The target is a DUF6894 domain-containing protein from Bradyrhizobium.

Target sequence: MRRYFFDQREGDEMIPDEQGIDLVSLEAMQHEATLALAHLAKDEVRRCTIDAPARRLAINVRDEGGPVLRATFTFEIRRFQ

Starting nanobody, numbered sequentially along its chain: EVQLVESGGGLVQAGGSLRLSCAASGRTDSIFSVGWFRQAPGKERTFVARISWDEGITYYADSVKGRFTISRDNAKNTVYLQMNSLKPEDTAIYYCAARAVTSSRVLRVYWGQGTQVTVSS

Predicted complex (target, then binder):
């Protein structure tokens, strides 16, 4: 069992996770990161516009020993010429 | 934001059973996982069980596997912890916690106020 922190990155902005949560395994932690990213992405797609720059969202997971993994989502809609 | 209210705690004899409930309200469509934690007197809060909100995938601490079951009511915004074969070492305040995305698009953990479970020998 280990405490993990899920820092959010959106472009140049970073929101550190100061709460953290205990998770039973690396598999549970990876699943939590993907769930968090999916929910952030769901909110993001409501703001999509054609030909806008690609939006990149990331969850950086760390524990007491430092960085563990990163999950990234990139979204864009472009027209063909 | 999300509010959580636990219920179902009480006094029970060793070997008995209790079912805890965690009722969520507010921005419940923003929740992606819910867990139960417990804090015994003089000890730190420890993990008990977790369920993913939409998929129903569960994780358990080794100390409760086979005795406790976390579940979600499909028709309600409520997560349950069925506790069977209770032992005095299960005595603690039980808290539910929800992980959600706020209206400001920030990840947040919301905690309930806790419900006392006391297991007598």
């Amino acid at each position: 069992m280990r405490r993990y922190f899920f820092d959010q990155r959106e472009g140049d902005e970073m929101i550190p996770d100061e709460q953290g949560i205990d998770l039973v395994s690396l598999e549970a932690m990876q699943h939590e990161a993907t769930l968090a990213l999916a929910h952030l992405a769901k909110d993001e797609v409501r703001r999509c516009t054609i030909d806008a720059p690609a939006r990149r969202l990331a969850i950086n997971v760390r524990d007491e020993g430092g960085p563990v993994l990163r999950a990234t989502f990139t979204f864009e809609i472009r027209r063909f010429q | 934001e999300v509010q959580l209210v636990e219920s179902g705690g009480g006094l029970v004899q060793a070997g008995g059973s209790l079912r805890l409930s965690c009722a969520a309200s507010g921005r419940t469509d923003s929740i992606f996982s819910v867990g139960w934690f417990r804090q015994a007197p003089g000890k730190e809060r420890t993990f008990v069980a977790r369920i993913s909100w939409d998929e129903g995938i569960t994780y358990y601490a080794d100390s409760v596997k086979g005795r406790f079951t976390i579940s979600r009511d499909n028709a309600k915004n409520t997560v349950y912890l069925q506790m069977n074969s209770l032992k005095p070492e299960d005595t603690a305040i039980y808290y539910c916690a929800a992980r959600a995305v706020t209206s400001s698009r920030v990840l947040r953990v919301y905690w309930g106020q806790g419900t006392q479970v006391t297991v007598s020998s």

Every structure and change in binding described here is a computational prediction, not an experimental observation.

How does F32P + S52G, in the binder's CDR1 and CDR2 loops, compare with the starting design?

Result: It comes out behind in the prediction, so the starting design remains the incumbent, the design to beat. Binder F32 rests against target helix residues L35, A36 and H39, while S52 only grazes that helix. The candidate cannot be placed reliably, but losing the aromatic ring is a plausible cause.

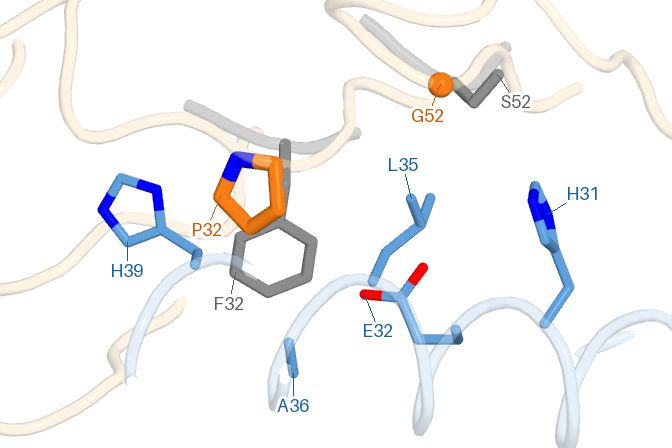
F32P + S52G beside target H31, L35, A36 and H39, with old side chains gray, new ones orange and target residues blue. These views use one predicted model apiece and draw its polar contacts as dashes; a bond that most other predictions lack is treated as absent in the text.

What happens with Y59V + L107G, in CDR2 and CDR3?

Result: The prediction puts this candidate far behind. In the incumbent, Y59 covers target V24 and A28 and hydrogen-bonds to H31. Binder L107 nestles against target Q8, A36 and L40, with a backbone hydrogen bond to Q8. No dependable complex emerges, perhaps because both mutations remove nonpolar surface.

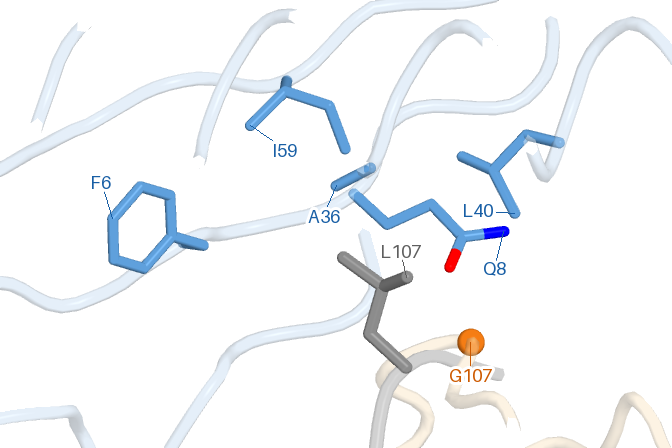
L107G among target F6, Q8, A36, L40 and I59.

Where does I31V + V106D, in CDR1 and CDR3, land?

Result: It lands behind the incumbent in the prediction. Binder I31 merely brushes target H39, whereas binder V106 lies against target I15. The new contacts are uncertain, but a charged aspartate is probably a poor partner for that hydrophobic strand residue.

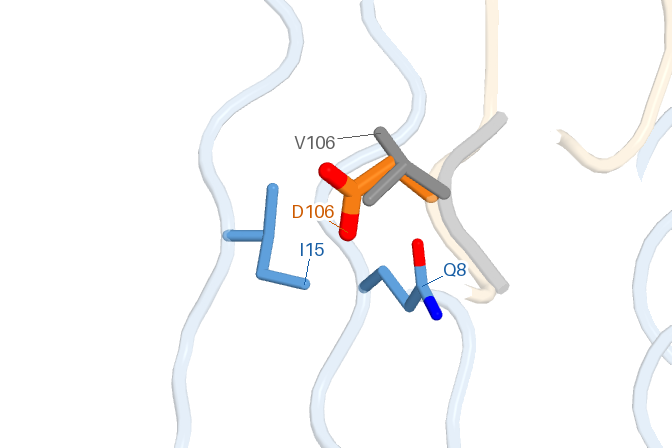
V106D near target Q8 and I15.

How does F32I + R99S, also in CDR1 and CDR3, fare?

Result: This pair falls behind in the prediction, with no settled binding geometry. Binder R99 lies against target F6 and I21 and forms a salt bridge with E32. Serine lacks that reach and charge, and isoleucine lacks the flat ring of binder F32, so either loss could matter.

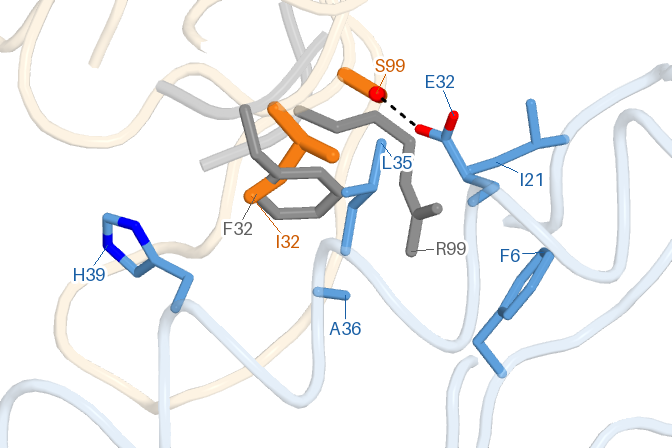
F32I + R99S with target F6, I21, E32, L35 and H39.

What does F32Y + R108S do in the same two loops?

Result: It comes out far behind in the prediction. Binder R108 has only a glancing contact with target Q19. Tyrosine keeps the ring at binder position 32 but adds a hydroxyl, which may fit poorly against target L35, A36 and H39. Without a trustworthy structure, that remains a guess.

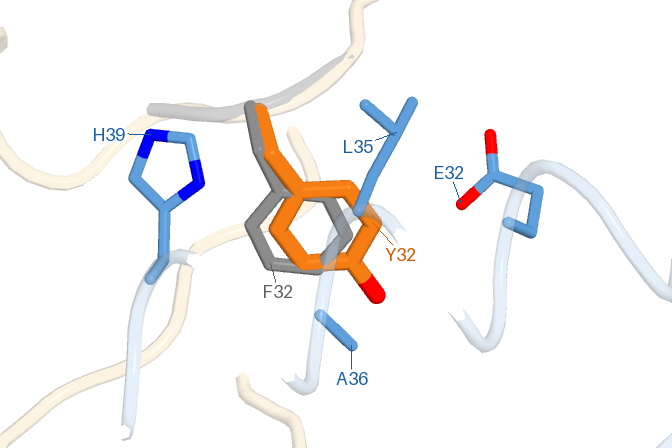
F32Y laid onto the incumbent's pose, beside target E32, L35, A36 and H39.

How does S33D + L107Y, in CDR1 and CDR3, compare?

Result: The candidate trails far behind in the prediction and finds no clear placement. Binder S33 hydrogen-bonds to target E32, so aspartate would bring like charges together. Tyrosine may also crowd the space that binder L107 fills beside target A36 and L40.

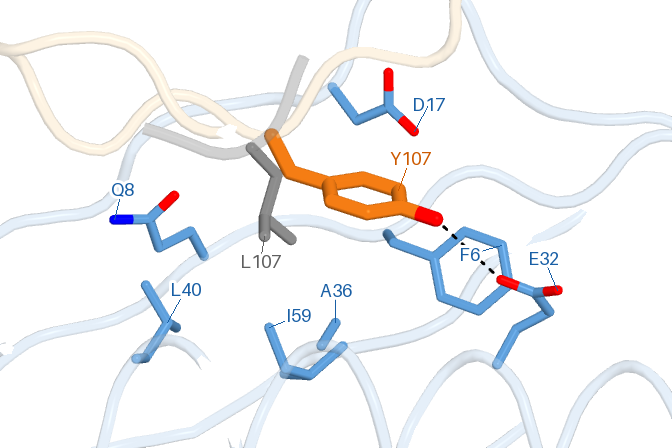
L107Y among target F6, Q8, D17, A36 and L40.

What follows from D29R + Y59I, in CDR1 and CDR2?

Result: The two designs come out about level in the prediction, and the incumbent stays. Binder position 29 remains peripheral, near target H39. Binder I59 keeps contact with target A28 but gives up V24 and the hydrogen bond to H31. Elsewhere, the binder loses contact with target L23 and gains D22 and L35, which may compensate.

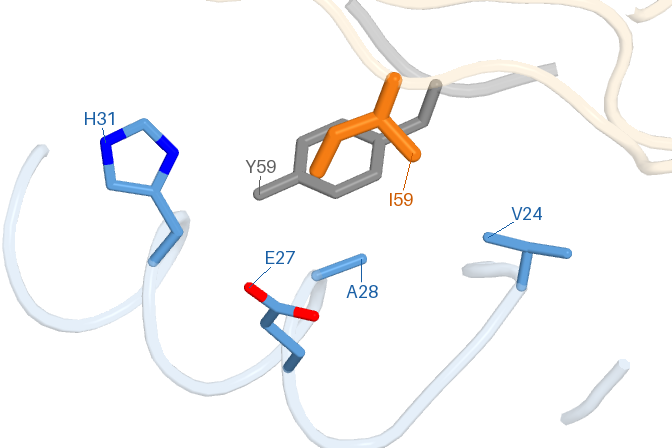
Y59I beside target V24, E27, A28 and H31.

Where does I31H + L107V, in CDR1 and CDR3, stand?

Result: It stands far behind in the prediction, without a credible complex. Binder I31 hardly meets target H39, so suspicion falls more on L107V. Valine is still hydrophobic, but may be too short to reach target A36 and L40 as leucine does.

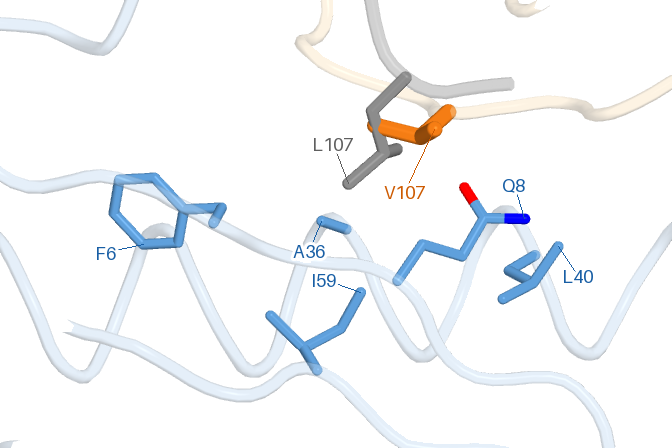
L107V with target F6, Q8, A36, L40 and I59.

How does D54S + R105G, in CDR2 and CDR3, perform?

Result: It comes out ahead in the prediction and becomes the incumbent. Binder R105 has salt bridges to target E10 and E44 and a hydrogen bond to the L40 backbone, but sits near the positively charged target R47. Glycine keeps only the backbone hydrogen bond to target Q8. Relief of repulsion may outweigh the lost bonds, although D54S, which drops a faint contact with target H39, could contribute too.

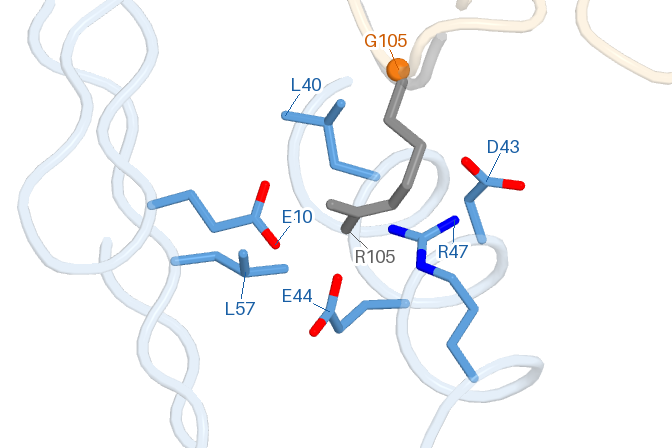
R105G near target E10, L40, E44 and R47.

What is the effect of F32K + E55D, in CDR1 and CDR2?

Result: The prediction leaves it far behind the new incumbent, and its placement is unresolved. Binder E55 only skims target L35. The likelier cost is replacing binder F32 with a flexible, charged lysine over the nonpolar target L35 and A36.

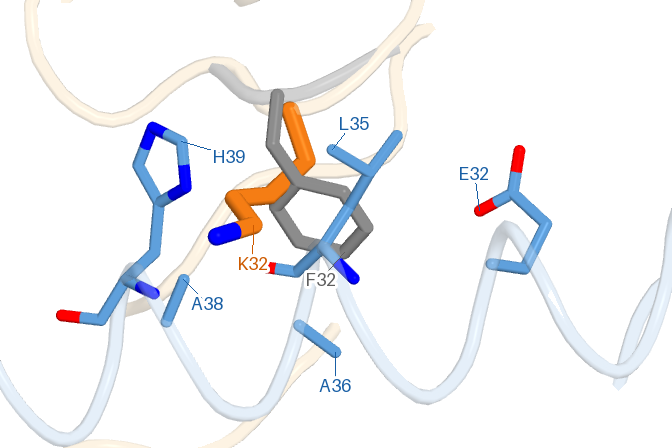
F32K laid onto the incumbent's pose, near target E32, L35, A36 and H39.

How about F32W + L107N, in CDR1 and CDR3?

Result: This candidate comes out far behind in the prediction. Tryptophan enlarges the ring facing target L35, A36 and H39, while asparagine puts a polar amide where leucine meets target A36 and L40. Either could spoil the fit, and there is no reliable structure to tell them apart.

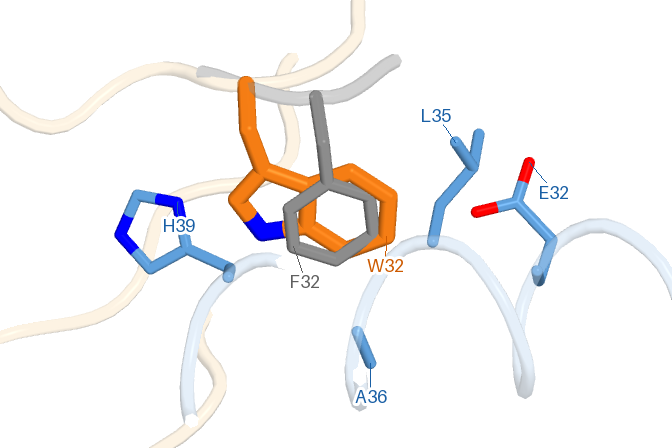
F32W beside target E32, L35, A36 and H39.

What do the neighbouring CDR3 mutations R99H + A100G produce?

Result: The pair moves ahead in the prediction, and both are carried forward. Binder H99 keeps arginine's contacts with target F6, I21 and E32, exchanging the salt bridge to E32 for a hydrogen bond. A compact polar ring may suit this partly hydrophobic spot. Binder position 100 has no persistent contact before or after, though glycine could help the loop settle. The gain comes despite binder F37 losing contact with target I21.

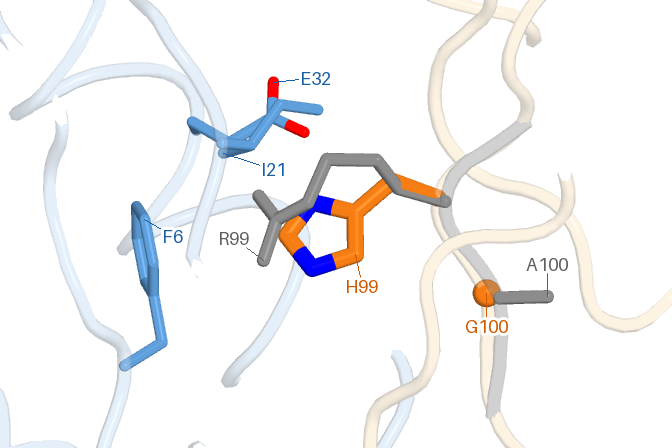
R99H + A100G with target F6, I21 and E32.

How does H99R + V109T, both in CDR3, measure up?

Result: It slips behind in the prediction. The restored binder R99 regains its salt bridge to target E32 but misses F6. Binder T109 retains valine's backbone hydrogen bond to target Q19 while losing the contact with I21. Both positions give up hydrophobic contact, so neither can be blamed alone.

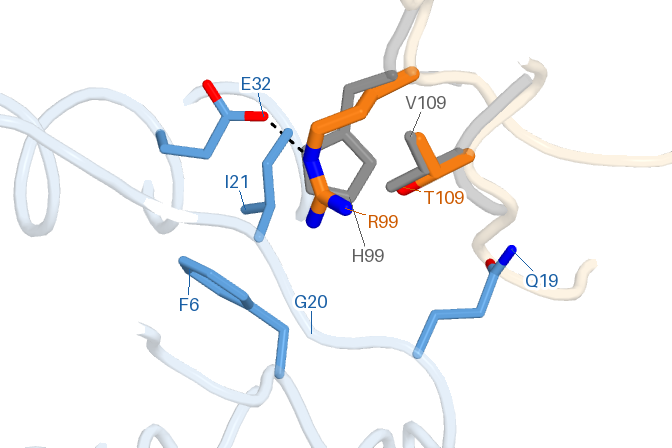
H99R + V109T near target F6, Q19, I21 and E32.

And E55G + V109T, in CDR2 and CDR3?

Result: The prediction places it behind the incumbent. Glycine removes binder E55's light contacts with target H31 and L35. Binder T109 again holds target Q19 through the backbone but lets go of I21. Two setbacks sharing V109T suggest that swapping a methyl for a hydroxyl is unhelpful here.

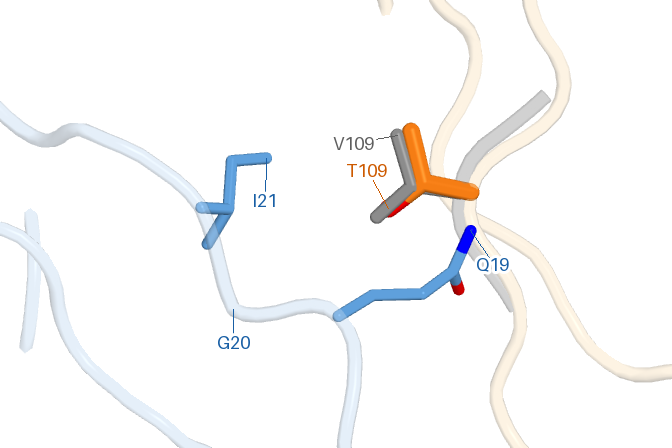
V109T beside target Q19, G20 and I21.

What comes of F32W + V109E, in CDR1 and CDR3?

Result: It ends up far behind in the prediction. Binder W32 still covers target L35, A36 and H39 and adds a hydrogen bond to E32. Binder E109, however, loses the backbone bond to target Q19 and scarcely reaches G20 and I21, while binder H99 loses contact with target F6. A charge beside the hydrophobic target I21 seems the likelier problem.

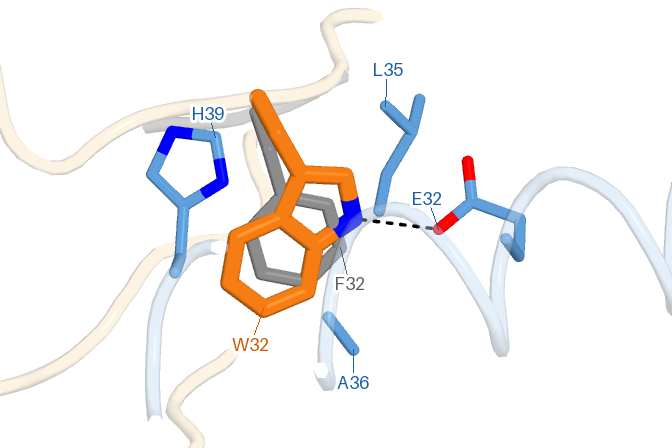
F32W with target E32, L35, A36 and H39.

Where does I31V + Y59H, in CDR1 and CDR2, come out?

Result: It is roughly even in the prediction and is not adopted. Binder V31 grazes target H39 just as isoleucine does. Binder H59 lies against target V24 and A28 and hydrogen-bonds to E27 instead of H31, apparently a fair exchange.

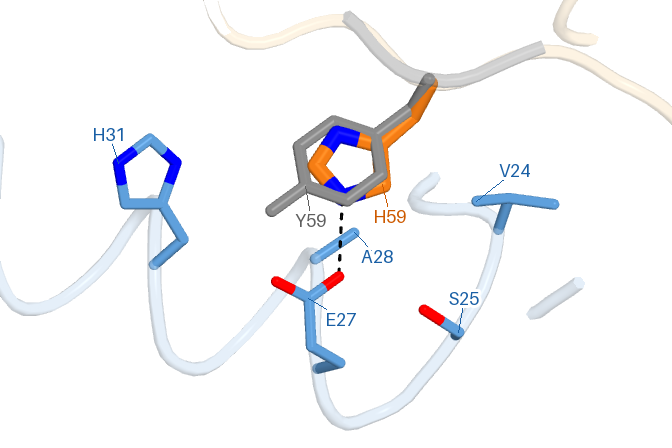
Y59H near target V24, E27, A28 and H31.

How does S52H + L107M, in CDR2 and CDR3, fare?

Result: The candidate comes out far behind in the prediction. Binder H52 reaches target H31 and L35 and hydrogen-bonds to E32, but binder R50 loses its salt bridge to that glutamate. Binder M107 keeps target A36 and L40 and adds F6 and D17, yet loses the backbone bond to Q8. The new contacts seem not to repay the polar anchors they displace.

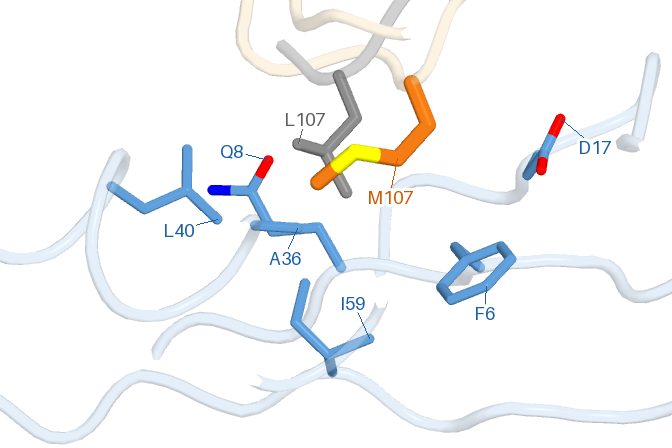
L107M among target F6, Q8, D17, A36 and L40.

What happens with W53L + V109Y, in the same two loops?

Result: The prediction puts it ahead, making it the incumbent. Binder position 53 has no lasting target contact with either residue. Binder Y109 gives up valine's backbone bond to target Q19, but spreads across D17, Q19, G20 and I21 and hydrogen-bonds to D17. Binder F37 also regains target I21. The broad ring and its hydroxyl plausibly explain the gain, though V109Y is not tested alone.

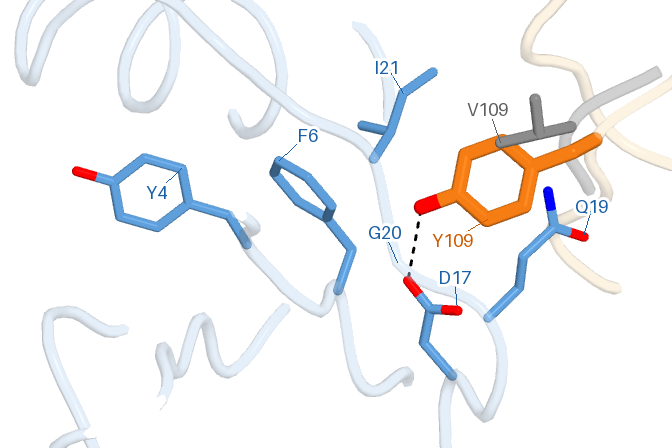
V109Y beside target D17, Q19, G20 and I21.

How does I31D + Y59H, in CDR1 and CDR2, compare?

Result: It falls far behind in the prediction, with no dependable placement. Y59H alters the ring facing target V24, A28 and H31, but is tolerated in an earlier candidate, which points toward I31D. The marginal contact of binder I31 with target H39 does not explain so large a drop.

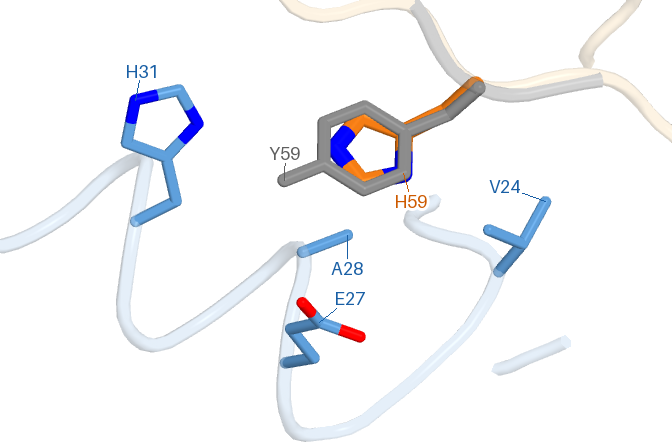
Y59H laid onto the incumbent's pose, beside target V24, E27, A28 and H31.

The best design overall carries W53L + D54S + R99H + A100G + R105G + V109Y. It comes out far ahead of the start in the prediction, with a confidently modelled interface.

Final sequence: EVQLVESGGGLVQAGGSLRLSCAASGRTDSIFSVGWFRQAPGKERTFVARISLSEGITYYADSVKGRFTISRDNAKNTVYLQMNSLKPEDTAIYYCAAHGVTSSGVLRYYWGQGTQVTVSS

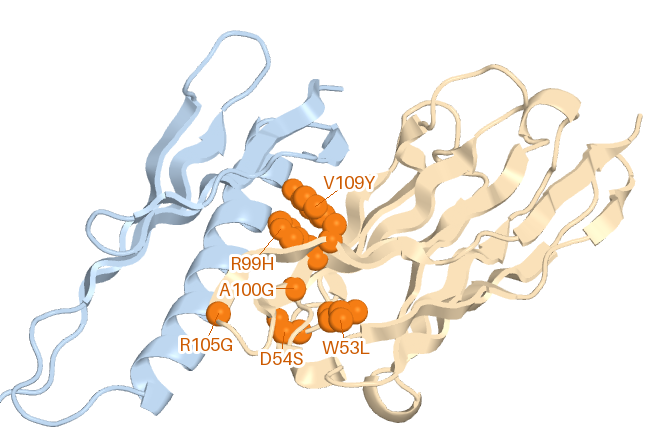
The whole final complex, with the target pale blue, the binder pale orange and side chains that differ from the start as orange spheres.

The predictions favor a binder that covers the target's helical L35, A36, H39 and L40 with well-fitted hydrophobic side chains: phenylalanine at binder position 32, valine at 101 and leucine at 107. Every candidate replacing binder F32 or L107 falls behind, though always alongside a second mutation. Binder V106 covers target I15, and framework residues F37 and F47 extend the nonpolar contact to target I21, M1 and V24.

Target E32 appears to want complementary polar partners, supplied by binder S33, R50 and H99, while target Q8 takes backbone hydrogen bonds from binder G105 and L107. The favored design also has tyrosine at 109, spanning target D17 and Q19 through I21. Binder position 59 seems more forgiving, with isoleucine and histidine each appearing in a candidate that draws level.

The predictions argue against acidic residues at binder positions 31, 33, 106 and 109, against threonine at 109, and possibly against a positive charge near target R47. They also discourage adding contacts at the expense of the salt bridge to target E32 or the backbone bonds to target Q8.